User: I have two sequences. The target is a KTSC domain-containing protein from Spirosoma: MSVITEVAYQYIIDRLNTRSIRHDVHYFDSGAKMIDIWYNGHFYVIQMNSESIGFSEITEANPGFDTIPDESFYTSEKAQRHFESLLS
The starting binder is a 93-residue helical minibinder: QRRRERLRRAIRLARKAKREARKMDPSERELFAMRVKAYLKFLAEAIEREGGSEELLEVFDAFLDLFEAVFDFLGKSKEQEEEIEAFREVRRQ

Structure prediction before any mutation:
Amino acid sequence: MSVITEVAYQYIIDRLNTRSIRHDVHYFDSGAKMIDIWYNGHFYVIQMNSESIGFSEITEANPGFDTIPDESFYTSEKAQRHFESLLS
Amino acid sequence: QRRRERLRRAIRLARKAKREARKMDPSERELFAMRVKAYLKFLAEAIEREGGSEELLEVFDAFLDLFEAVFDFLGKSKEQEEEIEAFREVRRQ
């Protein structure tokens, strides 16, 4: 996991815990991580690897089969900003 | 009515994905399985909240089938077997 994605991961986890937002974390052998988030009737999935942080929303119409994130970010700052926009 | 069509489409997607999952390499399959698990959690929440309509339960069954099939190739851990059984328990209610 790169420094960029690890910083974003810690920020996101800390923020979820501080606000008591329901989430699960999945770890992969590659070092990638996935976070499931239940917030305000939405179901979000965040995918993190060594280079990028991807965001998706799962709905009845979008089961997420293609595994391509809805939005991808390559800096921790942009990923954190986007994450906060989902919580507003 | 629109919901019914969305759920039927989800079933078709799950069945197509089940046929194609064998063609994925192991790393792609693991990510895919976790996305399927996420959707199963989403469906389980919906069933608990509003009750299991026939179509909603059918979607759940199709995705549970897919989830289980994706792991059969890799062998199931005790943790994965417990997760599958937990989802089956949602279905029985």
Where does the binder sit?

Advisor: On a face built from the target's strands, with Asp24, His26, Phe28, Met34, Asp36, Trp38, Phe43 and Gln47, and on the neighbouring loop from Ile58 to Pro69. Helix 2 of the binder covers most of it, while helices 1 and 3 reach Glu60 and Phe65 on the loop. The structures and binding outcomes discussed here all come from a prediction model, not from experiments.

User: Step one changes Asp25Ser, Arg35Ala and Tyr39Arg together. What happens?

Advisor: Asp25 has no steady contact. Arg35 hydrogen-bonds to the target's Gln47 and lies against Gly64 and Thr67; Tyr39 packs on Ile58 and Pro63 and hydrogen-bonds to the backbone of Glu60. Predicted binding is much weaker, and the working design stays as it was. The model finds no reliable placement for the new side chains. Losing a long polar residue and an aromatic one from the middle of the site probably hurts, though the three changes can't be separated.

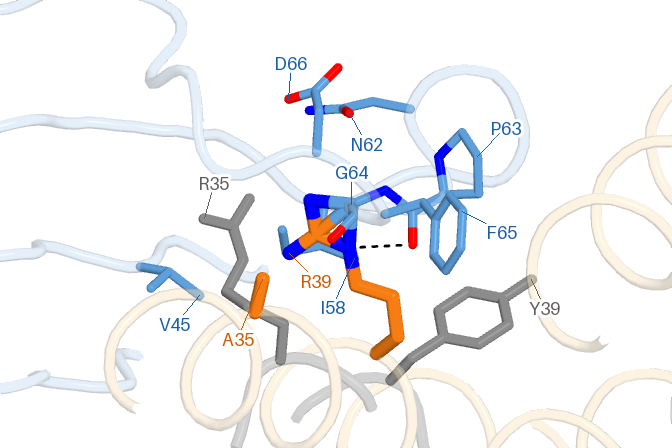
Arg35Ala and Tyr39Arg near the target's Ile58, Pro63 and Gly64, with the old side chains gray, the new ones orange and the target blue. Here and below, any dashes link polar atoms that lie close in one sampled model; a bond that most other predictions lack is treated as absent in the text.

User: Next, Arg6Tyr on helix 1 and Met34Phe on helix 2?

Advisor: Arg6 forms a salt bridge with the target's Glu60 and touches Ala61. The binder's Met34 packs on the target's Phe28 and Met34. This pair is predicted to be harmless, with binding about the same, so the working design is kept. Tyr6 still touches Ala61 but has no salt bridge; Phe34 keeps both old contacts and adds His26. One greasy side chain replacing another on a greasy patch plausibly changes little.

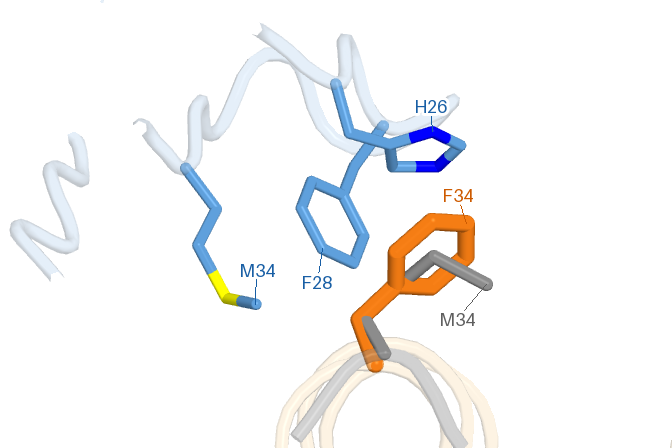
Met34Phe beside the target's His26, Phe28 and Met34.

User: What about Arg3Lys, Ala38Lys and Lys41Trp?

Advisor: Arg3 packs on Glu60 and forms a salt bridge with it. Ala38 sits against Phe43. Lys41 bridges two acids, Asp24 and Asp36, while hydrogen-bonding to His26 and packing on Trp38. The modelled interaction gets weaker, and the change is dropped. No new contact can be trusted here. Tryptophan has no charge to offer the two acids, which is a likely part of the loss.

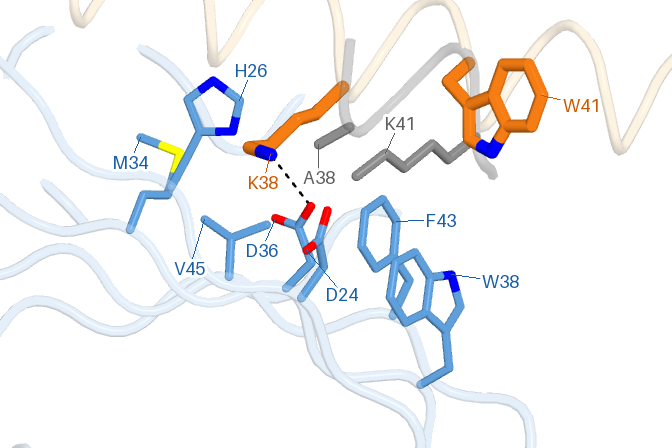
Ala38Lys and Lys41Trp near the target's Asp24, Asp36, Trp38 and Phe43.

User: And Arg3Lys with Tyr39Val?

Advisor: Arg3 is the residue paired with Glu60, and Tyr39 the one resting on Ile58 and Pro63 with a hydrogen bond to Glu60's backbone. The pair is predicted to bind worse, so the working design stands. Again the new side chains have no dependable position. Valine is smaller and can't hydrogen-bond through its side chain, a probable cost, though Arg3Lys may share the blame.

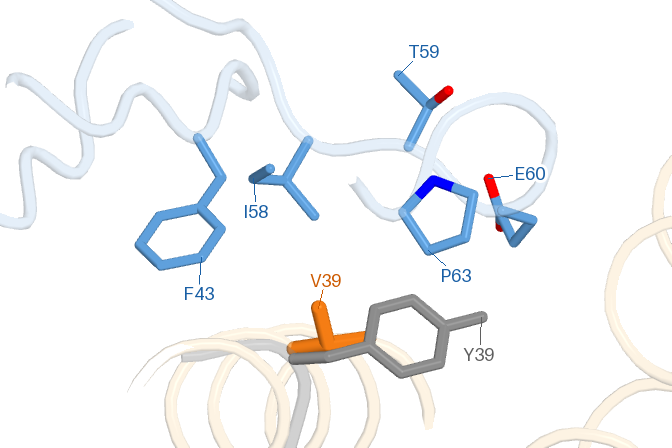
Tyr39Val near the target's Ile58, Thr59, Glu60 and Pro63.

User: Now Leu13Glu on helix 1, with Glu79Arg and Gln80Tyr on helix 4?

Advisor: Leu13 packs on the target's Phe65; Glu79 and Gln80 have no steady contact. Predicted binding is stronger, and all three changes are carried forward. Glu13 still lies against Phe65, Arg79 gains a salt bridge with Asp29, and Tyr80 just reaches His26, although Lys41 loses its hydrogen bond there. The new pairing of opposite charges may help, but nothing isolates it.

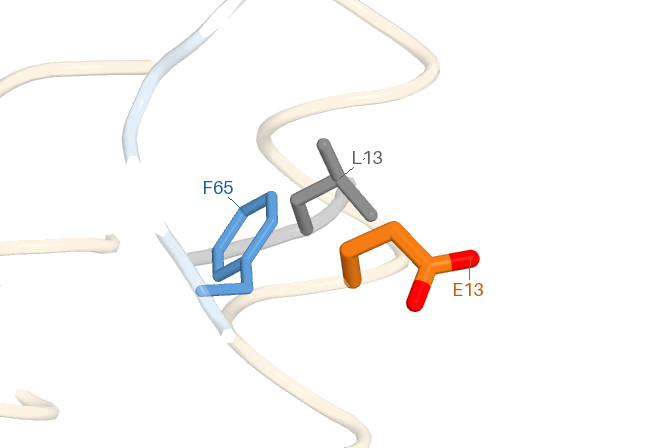
Leu13Glu beside the target's Phe65.

User: On that new working design, how do Arg6Asp, Phe42Tyr and Ser77Asn do?

Advisor: Arg6 pairs with Glu60 and touches Ala61, Phe42 packs on Phe43, Ile58, Thr59 and Glu60, and Ser77 touches nothing steadily. The predicted effect is negative, and the changes are not kept. Asp6 keeps only Ala61. Tyr42 holds every contact of Phe42 and adds a hydrogen bond to Glu60's backbone, while Asn77 stays clear of the target. These contacts alone don't show which change does the damage.

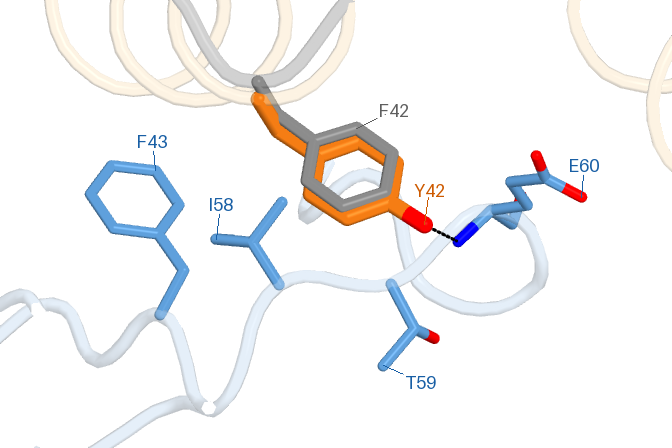
Phe42Tyr among the target's Phe43, Ile58, Thr59 and Glu60.

User: Phe42Tyr again, this time with Lys37Arg and Ala46Val?

Advisor: Phe42 has the same four neighbours as before; Lys37 and Ala46 have no steady contact. Predicted binding is essentially unchanged, and the working design stays. Tyr42 again keeps the packing and adds the bond to Glu60's backbone, Arg37 forms a salt bridge with Asp24, and Val46 remains out of contact. Tyrosine keeps the aromatic ring, which probably explains why it is tolerated here.

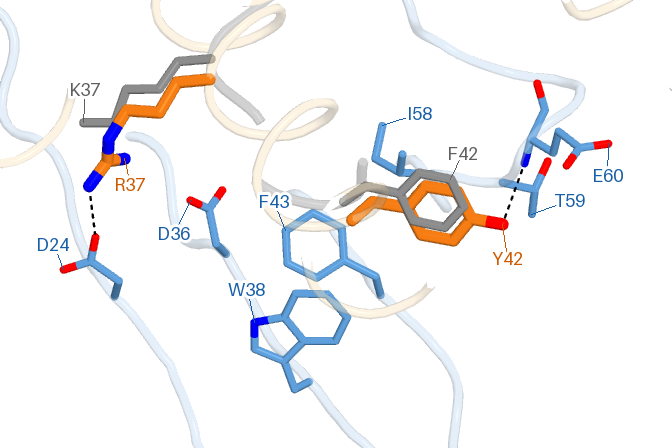
Phe42Tyr and Lys37Arg near the target's Phe43, Glu60, Asp24 and Asp36.

User: Then Lys37Arg with Phe63Gln and Phe71Val, both on helix 3?

Advisor: Phe63 packs on the target's Pro63 and Phe65, while Lys37 and Phe71 have no steady contact. Predicted binding is much stronger, and this becomes the working design. Yet Gln63 only grazes Phe65, Arg37 lightly meets His26 and Asp36, and Val71 touches nothing. Elsewhere Ala14 now reaches Phe65 and Lys41 reaches Phe43, but Tyr39 loses its hydrogen bond. Contacts this modest don't explain so large a gain.

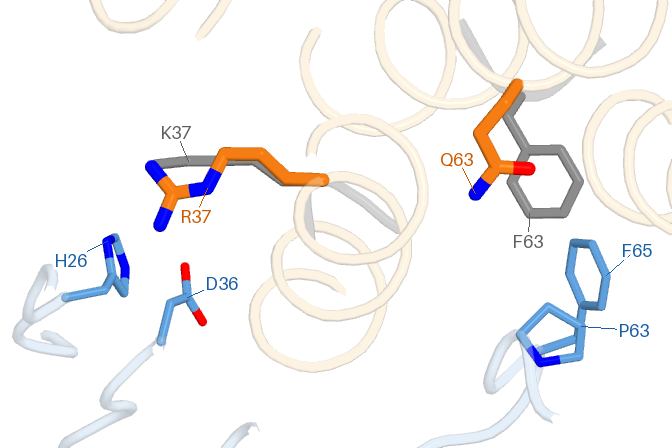
Phe63Gln and Lys37Arg near the target's Pro63, Phe65, His26 and Asp36.

User: What do Glu30Gln, Ala38Tyr and Lys41Pro do to it?

Advisor: Glu30 hydrogen-bonds to His26 and packs on Phe28, though it sits near the like-charged Asp29. Ala38 rests on Phe43, and Lys41 bridges Asp24 and Asp36 while packing on Trp38 and Phe43. The combination is predicted to be very harmful and goes no further. None of the new side chains settles convincingly. Proline can't supply the positive charge the two acids had, a likely contributor alongside the other two changes.

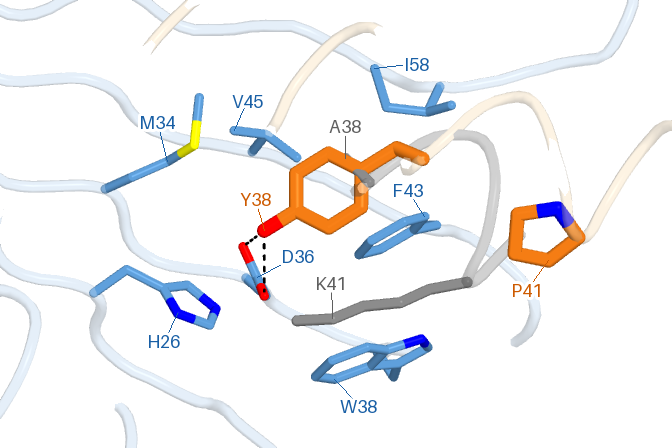
Ala38Tyr and Lys41Pro near the target's Asp36, Trp38 and Phe43.

User: Arg3Gln, Arg6Ser and Leu66Ile?

Advisor: Both arginines form salt bridges with Glu60, Arg6 also touches Ala61, and Leu66 grazes Phe65. The modelled interaction becomes weaker, so the working design is retained. Gln3 hydrogen-bonds to Glu60 and packs on it, Ser6 packs there too, and Ile66 loses touch. Val36 and Gln63 now pack on Phe65 and Tyr39 regains its bond to Glu60's backbone, but Glu13 leaves Phe65. Losing Arg3's charge opposite Glu60 may be part of the cost.

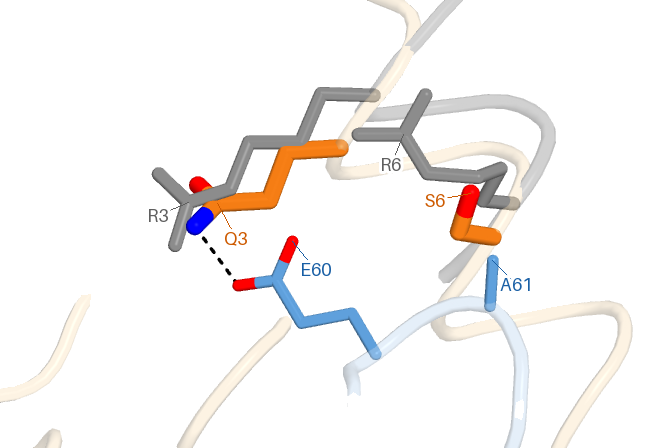
Arg3Gln and Arg6Ser beside the target's Glu60 and Ala61.

User: Arg6Pro, Glu13Ala and Met34Phe?

Advisor: Arg6 has its salt bridge to Glu60, Glu13 lies on Phe65, and the binder's Met34 packs on His26, Phe28 and the target's Met34. Together they are predicted to bind far worse, and are discarded. Pro6 barely meets Glu60 and Ala61, whereas Ala13 and Phe34 keep their predecessors' contacts. Glu30 swaps its bond to His26 for one to Asp29's backbone. Proline is often a poor fit in a helix, which may matter here, but the trio is not separated.

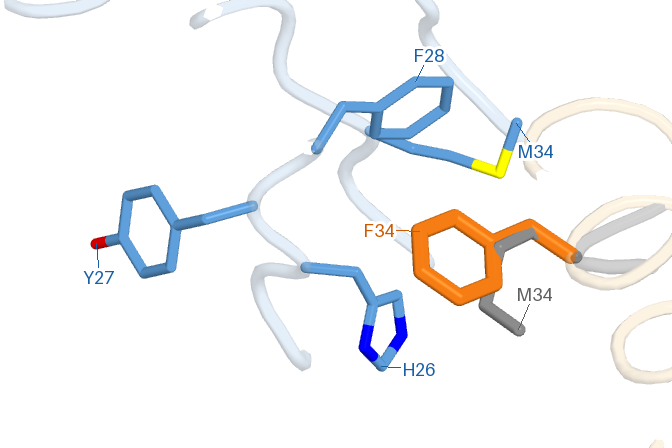
Met34Phe near the target's His26, Phe28 and Met34.

User: Arg3Asn, Leu7Ser and Arg35Gln?

Advisor: Arg3 and Leu7 both pack on Glu60, Arg3 with a salt bridge. Arg35 packs on the target's Met34 and hydrogen-bonds to Gln47 and Ser56. Predicted binding drops sharply, and the changes are left out. Asn3 and Ser7 have no steady contact; Gln35 keeps Met34 and Gln47 and gains Thr67, but loses Ser56. The shorter side chains on helix 1 probably give up too much of Glu60.

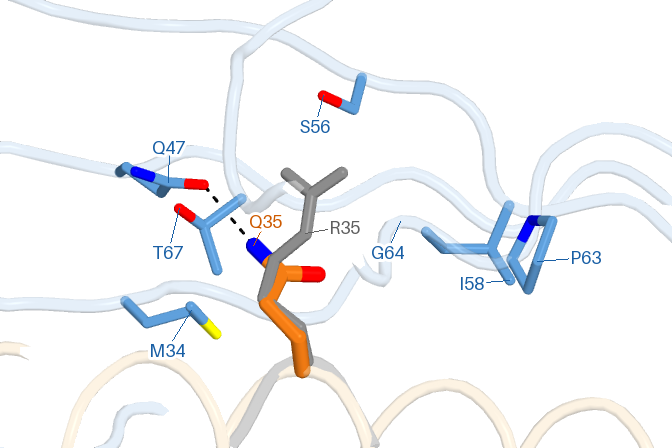
Arg35Gln near the target's Met34, Gln47, Ser56 and Thr67.

User: Glu28Asn, Tyr39Lys and Gln63Lys?

Advisor: Tyr39 packs on Ile58 and Pro63; Glu28 and Gln63 only brush Thr67 and Phe65. The predicted effect is negative, and the working design holds. Lys39 packs on Ile58 and Glu60 and hydrogen-bonds to the backbone of Thr59, Glu60 and Asn62. Asn28 still brushes Thr67, and Lys63 now brushes Asn62. More hydrogen bonds apparently don't make up for the lost aromatic ring, if position 39 is the cause.

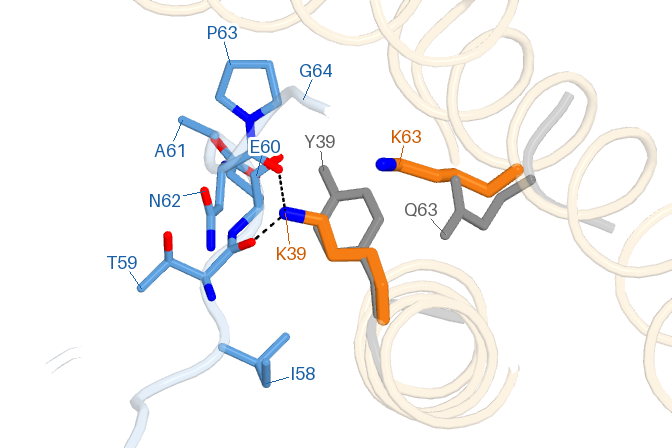
Tyr39Lys and Gln63Lys near the target's Ile58, Glu60, Asn62 and Pro63.

User: Glu30Asp with Met34Phe?

Advisor: Glu30 hydrogen-bonds to His26 and packs on Phe28, close to Asp29. The binder's Met34 packs on His26, Phe28 and the target's Met34. This pair is predicted to be harmful, and neither change is kept. Asp30 stays on Phe28 and near Asp29 but loses the bond to His26; Phe34 keeps all of Met34's contacts. The shorter acid probably can't serve His26 as well.

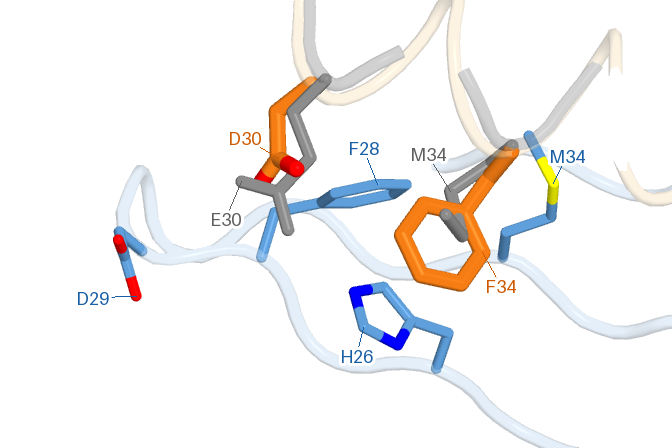
Glu30Asp and Met34Phe near the target's His26, Phe28, Asp29 and Met34.

User: Arg3Lys with Phe42Gln?

Advisor: Arg3 pairs with Glu60, and Phe42 packs on Phe43, Ile58, Thr59 and Glu60. Predicted binding is far weaker, so the working design remains. Neither new side chain has a trustworthy position. Glutamine lacks the aromatic surface to cover Phe43 and Ile58, a likely reason, though Arg3Lys comes with it.

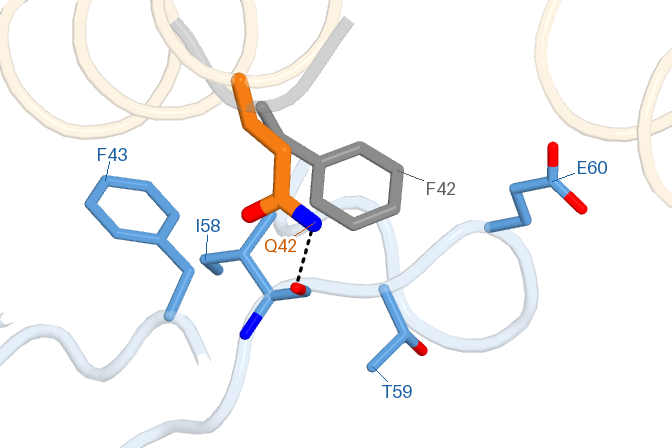
Phe42Gln among the target's Phe43, Ile58, Thr59 and Glu60.

User: Arg6Asp returns, now with Val59Ala on helix 3?

Advisor: Arg6 still has its salt bridge to Glu60 and its contact with Ala61; Val59 touches nothing steadily. The pair is predicted to be helpful, and both changes join the working design. Asp6 packs on Glu60 and Ala61, and Ala59 stays out of contact. Arg35 gains a hydrogen bond to Thr67's backbone, and Gln63 packs on Phe65. An acid beside Glu60 is not an obvious improvement, so the contacts leave the gain largely unexplained.

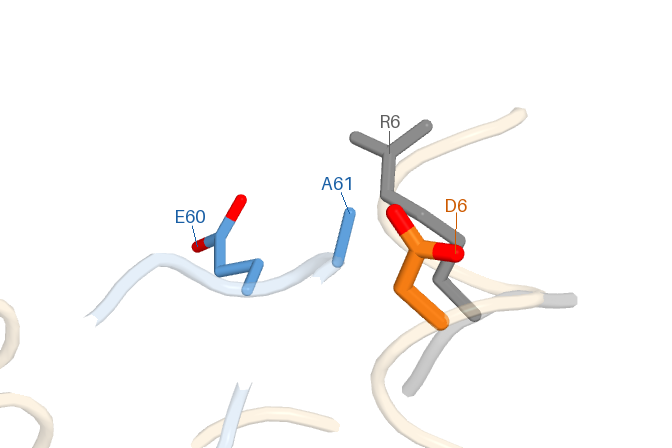
Arg6Asp beside the target's Glu60 and Ala61.

User: And Leu31Gln, Phe32Ala and Arg35Lys?

Advisor: Leu31 packs on Phe28, Gln47 and Thr67, Phe32 on Phe65 and Thr67. Arg35 packs on the target's Met34 and Thr67, with hydrogen bonds to Gln47 and Thr67's backbone. Predicted binding is much weaker, and the changes are rejected. Gln31 hydrogen-bonds to Gln47 but leaves Phe28, Ala32 only brushes Thr67, and Lys35 keeps Gln47 while bonding to Ile68's backbone. The loss of greasy surface over Phe28 and Phe65 is a likely cause.

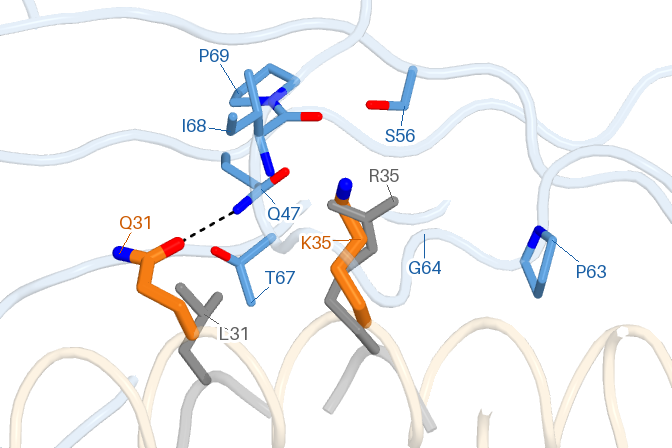
Leu31Gln and Arg35Lys near the target's Gln47, Gly64, Thr67 and Ile68.

User: So which design ends up best?

Advisor: The one carrying Arg6Asp, Leu13Glu, Lys37Arg, Val59Ala, Phe63Gln, Phe71Val, Glu79Arg and Gln80Tyr. It is predicted to bind much better than the start: QRRREDLRRAIREARKAKREARKMDPSERELFAMRVRAYLKFLAEAIEREGGSEELLEAFDAQLDLFEAVVDFLGKSKRYEEEIEAFREVRRQ

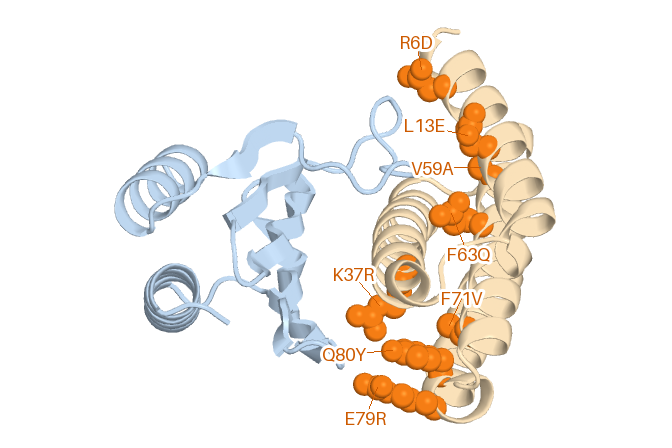
The whole final complex, with the target pale blue, the binder pale orange and the side chains that differ from the start shown as orange spheres.

User: What does this target want from a binder?

Advisor: The predictions favor a helix 2 that is greasy where it meets Phe28, Phe43, Ile58 and Phe65, and charged or polar where it meets Asp24, Asp36 and Gln47. Position 39 favors tyrosine: arginine, valine and lysine all appear in weaker combinations. Position 42 favors an aromatic ring, with tyrosine tolerated in one combination and glutamine in a much weaker one. Leu31 and Phe32 look worth keeping large and greasy, though they are only tested together. At position 34, methionine and phenylalanine make similar contacts.

Lys41 suits the two acids, and both replacements, tryptophan and proline, come with losses. Keep Ala38 small, since lysine and tyrosine do no better there, though always alongside a change at Lys41. Arg35 and Glu30 also seem best left alone, as every combination that alters them is weaker.

On helix 1, Arg3 is the favored partner for Glu60. Position 6 is less clear: aspartate appears in one weaker and one stronger combination, so its surroundings or companions matter. Glutamate at 13 and glutamine at 63 belong to improved designs, so the edge near Phe65 seems to accept polar residues, but neither is tested alone. What to avoid, then, is stripping the greasy or aromatic side chains from the middle of helix 2, or removing the positive charge that faces Asp24 and Asp36.